Mutations in an antibody Fv against a DUF1902 protein

A tryptophan flanked by an arginine and an aspartate was the most distinctive residue of the site on the target, a DUF1902 domain-containing protein from Sphingomonadaceae. Much of the remaining site was helical and rich in glutamate. Every structure and outcome here was computed, and none was measured.

Target sequence: MAAFRICFFNEIPDSTGHDHHCCQRSIEILEAADVEEAIALAIREFEELEKIARWDLHAHTYECAPLDMDI

Starting Fv: VH: QVQLKQSGAELVRPGASVKLSCKASGYRFVINNMNWLKKRPGQGLEWIARIFILNGNVYYNENFKDKATLTAEKSSSNVYMQLSSLTSEDSAVYFCARERLRGEGGSTMYLDVWGTGTTVTVSS VL: DIVMTQSQKFMSTSGGDRVSITCKTSQNVDNFLAWFQQKPGQSPKLLIYSASRRYTGVSDRFTGSGSGTEFIFTISYAQSEDLADYFCHQYVENPETFGAGTKLELK

A model of the two together, with the target as the first chain:
Amino acid sequence: MAAFRICFFNEIPDSTGHDHHCCQRSIEILEAADVEEAIALAIREFEELEKIARWDLHAHTYECAPLDMDI
Amino acid sequence: QVQLKQSGAELVRPGASVKLSCKASGYRFVINNMNWLKKRPGQGLEWIARIFILNGNVYYNENFKDKATLTAEKSSSNVYMQLSSLTSEDSAVYFCARERLRGEGGSTMYLDVWGTGTTVTVSS
Amino acid sequence: DIVMTQSQKFMSTSGGDRVSITCKTSQNVDNFLAWFQQKPGQSPKLLIYSASRRYTGVSDRFTGSGSGTEFIFTISYAQSEDLADYFCHQYVENPETFGAGTKLELK
Repeated sequence: MAAFRICFFNEIPDSTGHDHHCCQRSIEILEAADVEEAIALAIREFEELEKIARWDLHAHTYECAPLDMDI
Repeated sequence: QVQLKQSGAELVRPGASVKLSCKASGYRFVINNMNWLKKRPGQGLEWIARIFILNGNVYYNENFKDKATLTAEKSSSNVYMQLSSLTSEDSAVYFCARERLRGEGGSTMYLDVWGTGTTVTVSS
Repeated sequence: DIVMTQSQKFMSTSGGDRVSITCKTSQNVDNFLAWFQQKPGQSPKLLIYSASRRYTGVSDRFTGSGSGTEFIFTISYAQSEDLADYFCHQYVENPETFGAGTKLELK
């Protein structure tokens, strides 16, 4: 089992029309067998927290990284 | 070769229960959702429920939460739907359909693979 | 629940013509709308998702357009293999809902 952080991003235009890659929400999955399971769990949690049926209603993309577990 | 193989036709009596099965193959079962849908002649499809296989959590259409119960068996890649207290209104073709949480381009791919359908006939 | 309305129950084609099927929704569904084809005795097939994107392997004769509450599905050159039931589907919120369908028939 491994830990992961999944960030859900939106592309937000500024006043000049340039898009910014903005984190909508960050979710930590503390126990998953691999990255694919961590992403699936995070998507489900994102949907619960955002109160939506589909994650891509509130986010354009996501990025997954291993969670560095400090003491 | 993604496939959803559904159990055979059922002829059942009013008041009984029936358990339908949907066996998945050709993809990673546990990281996806499975949906069940009802089709009666002359009517649109009705969405019954969705199960997230990895943790077994189910979201039911309110109209079906006293009728249907979804379960999954990860080891055999099976999803089951039990229909209880059957009436003639439950006579229909029932489909399972896969929903990928992430498809090509990162988007959710909705109901992209369907099972063959199971006909349930409730008779006196 | 979001009501999906396909006002055309039947559409006729003499072959080779352009066929358009409409779907109206009772609430804004953004682009979370799909189109399915179902032939007699078969399972539904996904044709269009995200309002306008073709699913893998779907002919470019099938197109989808619209957003929000009004959507159009178009077959640019209808053929005999296109005789089927066509229905829209919203997946923006639970419960997911479907149009009643439009049956494409040969004239």

Numbering runs sequentially along each chain, without an antibody numbering scheme. Each variant was built on and compared with the incumbent, the best design up to that point.

1. Valine in place of heavy-chain Ile31, with isoleucine in place of heavy-chain Leu54, had no clear predicted effect on binding. Val31, in CDR-H1, still lay against target Glu36, Glu37 and Ala40. Ile54, in CDR-H2, kept target Glu37 and Leu41 and reached Ala40, which heavy-chain Phe52 released. Similar aliphatic side chains apparently served equally well, and the starting design stayed.

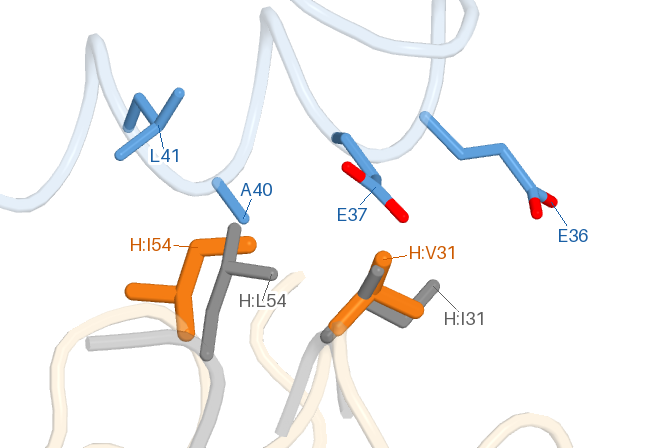
Heavy-chain Val31 and Ile54 near target Glu36, Glu37, Ala40 and Leu41, with old side chains gray, new ones orange and target residues blue. In every panel, a dashed line is a polar contact in that particular model; only those that persist from model to model count as bonds in the text.

2. With tyrosine in place of both heavy-chain Met109 and light-chain Phe32, and threonine in place of light-chain Pro95, the complex was predicted to be tighter. Met109, in CDR-H3, had made no steady contact; Tyr109 packed against target Arg54 and Trp55 and hydrogen-bonded to Glu47 and the Trp55 backbone. Tyr32, in CDR-L1, retained target Asp56 and Leu57, adding Arg54 and a hydrogen bond to Asp56. Position 95 made no lasting contact either way. Rings bearing hydroxyls plausibly suited this mixed polar and nonpolar surface, though no mutation was isolated. All three were carried forward.

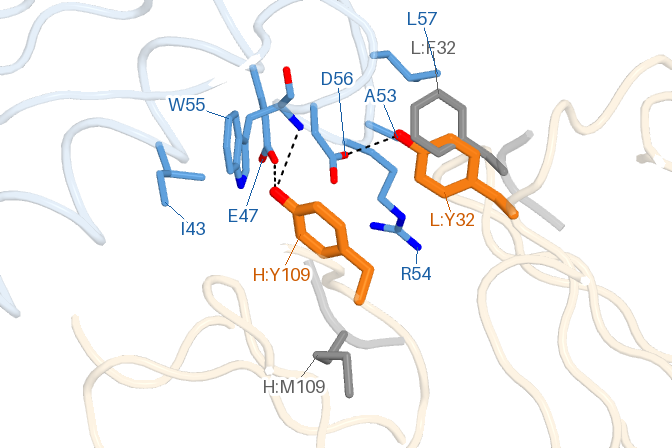
Tyrosines at light-chain 32 and heavy-chain 109 near target Glu47, Arg54, Trp55, Asp56 and Leu57.

3. Lysine in place of heavy-chain Tyr109 seemed to leave predicted affinity lower. It formed a salt bridge with target Glu47 and a hydrogen bond to the Ala53 backbone, but lost Trp55, as did the backbone of heavy-chain Leu101. The charge pair apparently could not make up for the ring.

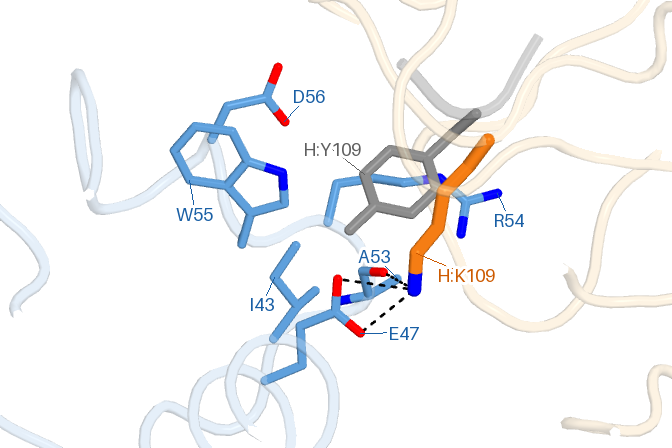
Heavy-chain Lys109 near target Glu47, Ala53, Arg54 and Trp55.

4. The variant with tyrosine in place of both heavy-chain Phe52 and Gly106 looked like a much worse binder in the model. Tyr52 kept target Arg44 but lost Ala40. Gly106 had only grazed target Asp56, whereas Tyr106 packed against Trp55 and Tyr62. Heavy-chain Leu101 lost its backbone hydrogen bond to Trp55, so the added bulk may have displaced CDR-H3, but either mutation could have been responsible.

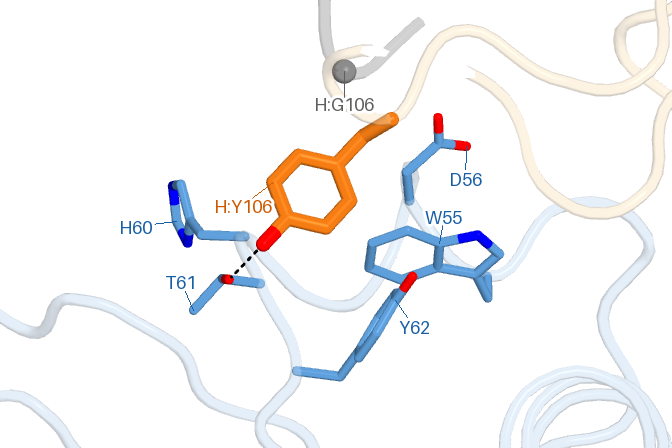
Heavy-chain Tyr106 in place of glycine, near target Trp55, Asp56 and Tyr62.

5. If tested, tyrosine in place of heavy-chain Leu54 would be expected to come out behind the incumbent. It touched the same target residues, Glu37 and Leu41, but heavy-chain Leu101 lost its contact with target Ile43 and its hydrogen bond to Trp55. The larger ring perhaps shifted the Fv along the helix.

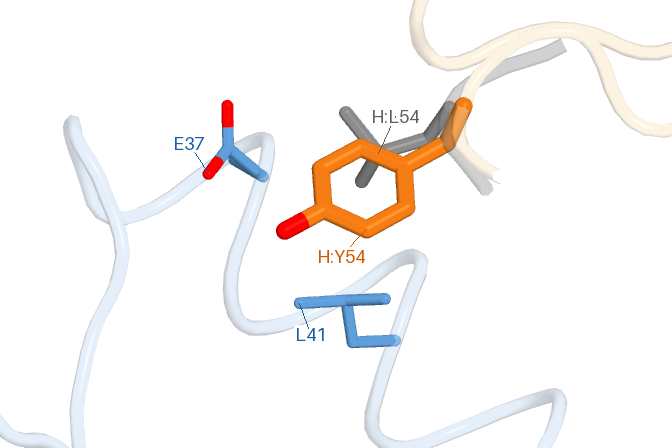
Heavy-chain Tyr54 near target Glu37 and Leu41.

6. The sequence containing leucine in place of heavy-chain Phe52 and isoleucine in place of heavy-chain Thr108 was predicted to bind far more loosely. Phe52 had rested on target Ala40 and Arg44, and Thr108 had hydrogen-bonded to Asp56. The variant could not be placed reliably on the target, so no new contacts explained the loss.

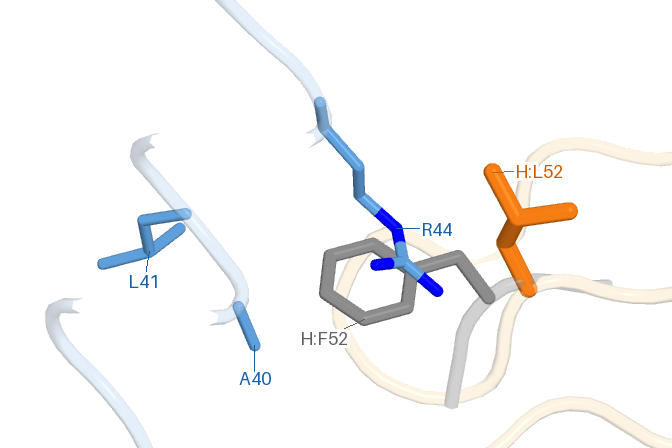
Heavy-chain Leu52 with target Ala40, Leu41 and Arg44.

7. Glutamine in place of heavy-chain Arg50, threonine in place of heavy-chain Leu101 and phenylalanine in place of light-chain Tyr32 were together computed to be unfavorable. Gln50 removed a positive charge near target Arg54 but only brushed Arg44. Leu101 had packed against target Ile43 and Arg44 and hydrogen-bonded through its backbone to Trp55; Thr101 merely grazed Ile43. Phe32 kept its packing without the hydrogen bond to target Asp56. These losses probably outweighed any relief from repulsion.

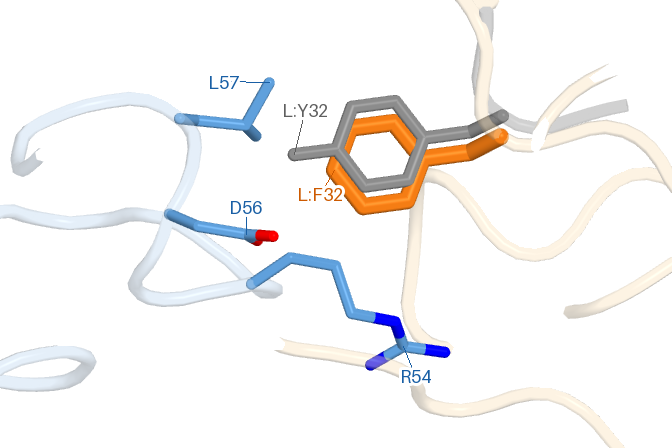
Light-chain Phe32 near target Arg54, Asp56 and Leu57.

8. With tyrosine in place of both heavy-chain Leu54 and light-chain Glu96, the modelled complex was much looser. Tyr54 kept target Leu41 but lost Glu37, and heavy-chain Leu101 again lost target Ile43 and Trp55. In CDR-L3, Tyr96 traded a salt bridge with target Arg54 for packing and a hydrogen bond. The drop exceeded that with Tyr54 alone, suggesting that removing the acid added a cost.

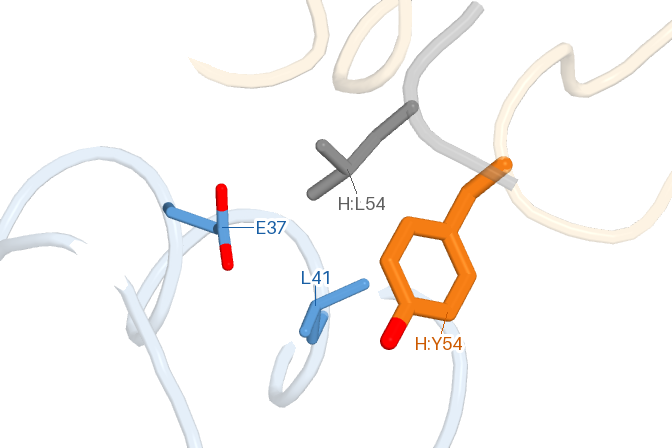
Heavy-chain Tyr54 in place of leucine, with target Glu37 and Leu41.

9. Alanine in place of heavy-chain Ser107, with leucine in place of heavy-chain Thr108, appeared to leave predicted affinity higher. Ser107 had lacked a steady contact, while Ala107 settled against target Trp55 and Asp56. Leu108 gave up threonine's hydrogen bond to Asp56 and found no stable partner. A small nonpolar group may have suited the tryptophan, although the mutations were not separated. Both entered the incumbent.

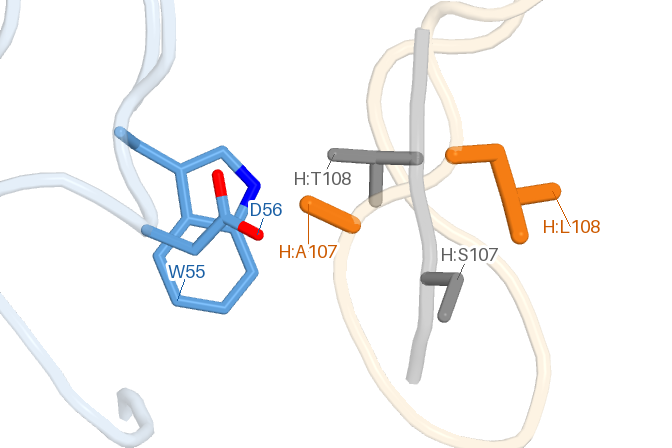
Heavy-chain Ala107 and Leu108 near target Trp55 and Asp56.

10. The variant with tyrosine in place of heavy-chain Leu54, and aspartate in place of both heavy-chain Tyr109 and light-chain Tyr32, looked like a far worse binder in the prediction. No trustworthy pose emerged. The aspartates removed the rings that had covered target Arg54 through Leu57 and may have been repelled by Glu47 and Asp56, while Tyr54 had already been unfavorable alone.

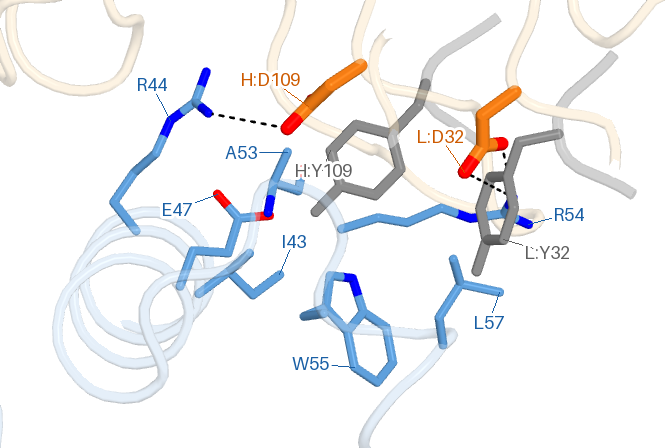
Aspartates at heavy-chain 109 and light-chain 32, with target Glu47, Arg54, Trp55 and Leu57.

11. Leucine in place of heavy-chain Tyr109 would be expected to trail the incumbent in a test. It kept none of tyrosine's contacts with target Glu47, Arg54 and Trp55, and heavy-chain Arg102 lost its packing against target Ile43 and Tyr62. Hydrophobicity alone seemed insufficient here.

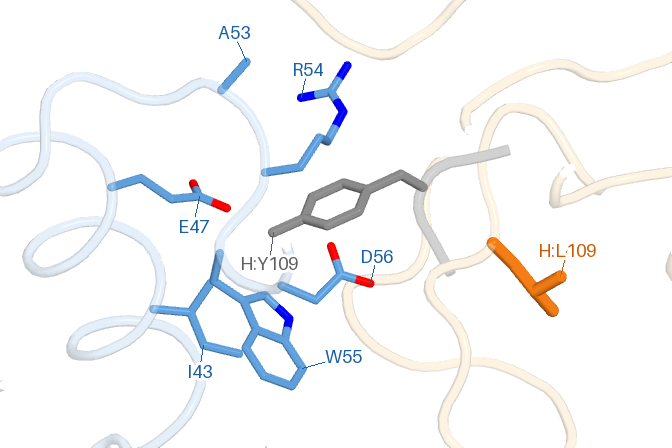
Heavy-chain Leu109 with target Ile43, Glu47, Arg54 and Trp55.

12. The sequence containing glutamine in place of heavy-chain Arg50 and isoleucine in place of heavy-chain Ala107 bound far more loosely in the model. Gln50 exchanged the like-charge approach to target Arg54 for a hydrogen bond to Arg44. Ile107 kept target Trp55 but lost Asp56, and heavy-chain Leu101 lost its hydrogen bond to Trp55. The branched side chain may have crowded the loop, but Gln50 could also have been the cause.

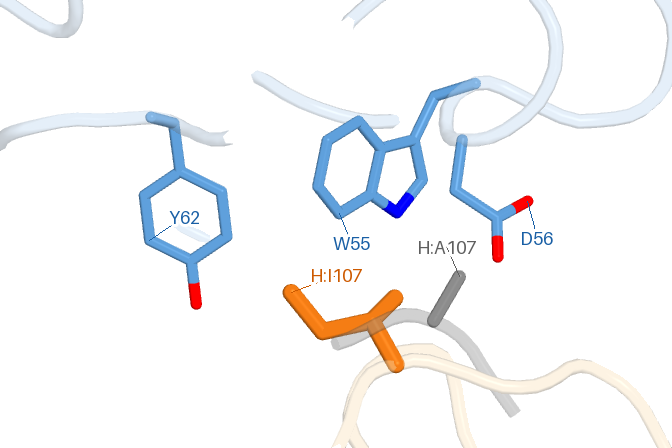
Heavy-chain Ile107 near target Trp55, Asp56 and Tyr62.

13. Threonine in place of heavy-chain Leu54 was predicted to be strongly unfavorable. Leucine had packed against target Glu37 and Leu41, and the variant had no dependable pose to compare. Given the results with isoleucine and tyrosine, this position probably needed a medium-sized aliphatic side chain.

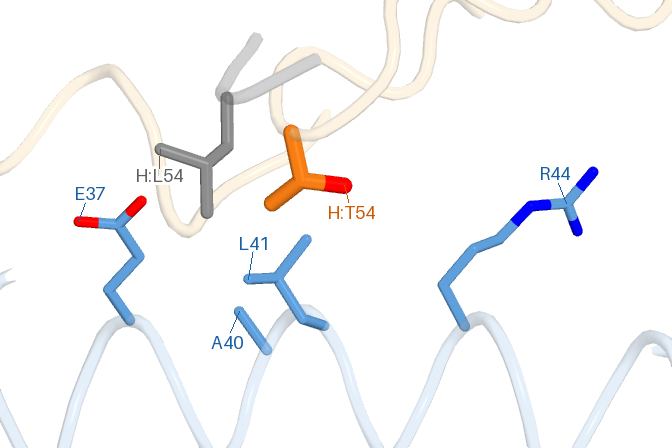
Heavy-chain Thr54 with target Glu37, Ala40, Leu41 and Arg44.

14. With glutamine in place of both heavy-chain Arg28 and light-chain Tyr91, the complex was likely looser, by computation. Arg28, in CDR-H1, had formed salt bridges with target Asp34 and Glu37; Gln28 just skimmed Glu36. Gln91, in CDR-L3, lost the backbone hydrogen bond to target Arg54 and only brushed it and Ala53. Heavy-chain Glu99 also lost its salt bridge to that arginine. Neutralizing a charge facing an acidic patch was a plausible cost, though not an isolated one.

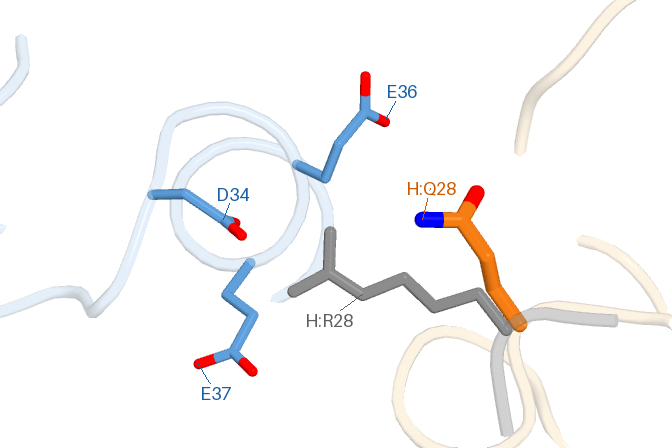
Heavy-chain Gln28 near target Asp34, Glu36 and Glu37.

15. Phenylalanine in place of light-chain Tyr91 seemed to raise predicted affinity. It preserved the backbone hydrogen bond to target Arg54 and added packing against Ala53, whose methyl group may have preferred a ring without a hydroxyl. Heavy-chain Leu108 gained a backbone hydrogen bond to target Arg54, while heavy-chain Glu99 lost its salt bridge and Ala107 left target Trp55. Those shifts had also occurred in variant 14, so they could not alone explain the gain. Phe91 was kept.

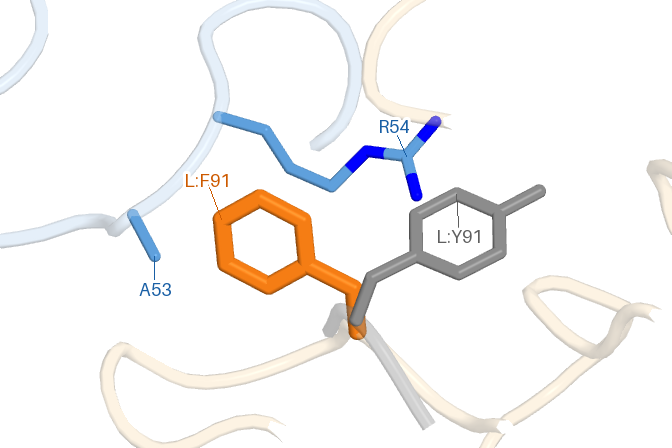
Light-chain Phe91 near target Ala53 and Arg54.

16. The variant with methionine in place of heavy-chain Tyr109 looked like a much worse binder in the model. This reversion still packed against target Arg54 and Trp55 but lost Asp56 and the hydrogen bonds to Glu47 and the Trp55 backbone. Heavy-chain Leu101 also let go of target Ile43 and Trp55. Tyrosine appeared to hold neighboring CDR-H3 contacts in place as well as making its own.

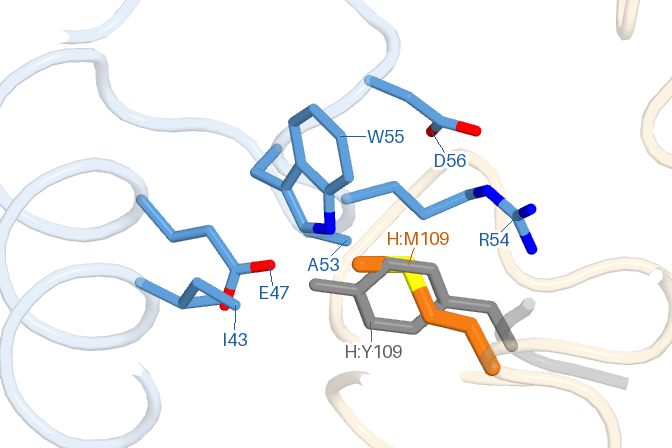
Heavy-chain Met109 near target Ile43, Glu47, Arg54, Trp55 and Asp56.

The best design was variant 15, carrying heavy-chain Ala107, Leu108 and Tyr109 and light-chain Tyr32, Phe91 and Thr95. Its interface was modelled with confidence, and its predicted binding was far better than that of the starting Fv.

Final Fv: VH: QVQLKQSGAELVRPGASVKLSCKASGYRFVINNMNWLKKRPGQGLEWIARIFILNGNVYYNENFKDKATLTAEKSSSNVYMQLSSLTSEDSAVYFCARERLRGEGGALYYLDVWGTGTTVTVSS VL: DIVMTQSQKFMSTSGGDRVSITCKTSQNVDNYLAWFQQKPGQSPKLLIYSASRRYTGVSDRFTGSGSGTEFIFTISYAQSEDLADYFCHQFVENTETFGAGTKLELK

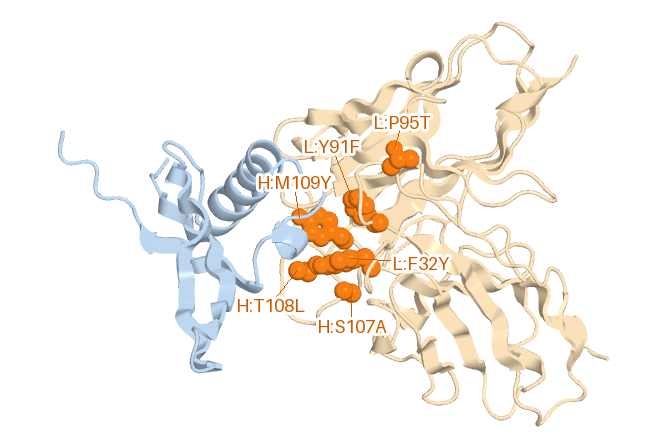
The final complex, with the target pale blue, the Fv pale orange and side chains that differ from the start as orange spheres.

Around target Ala53 through Leu57, the predictions favored aromatic side chains. The clearest case was tyrosine at heavy-chain 109, which combined packing on target Arg54 and Trp55 with a hydrogen bond to Glu47. Phenylalanine was preferred at light-chain 91, against target Ala53. Support for tyrosine at light-chain 32, the alanine and leucine pair at heavy-chain 107 and 108, and glutamate at light-chain 96 came only from combined mutations.

Along the target helix from Glu36 to Arg44, they favored leucine, or possibly isoleucine, at heavy-chain 54. With less direct evidence, they favored keeping heavy-chain Arg28 opposite the acidic patch, Phe52 against target Ala40 and Arg44, and Leu101 against Ile43. Heavy-chain Ile31 and Arg102 completed the interface, the latter reaching target Tyr62.

They argued against lysine, leucine or methionine at heavy-chain 109, tyrosine or threonine at heavy-chain 54 and, more tentatively, bulk at heavy-chain 106 or 107. New contacts repeatedly failed to help when the backbone hydrogen bond from heavy-chain Leu101 to target Trp55 was lost.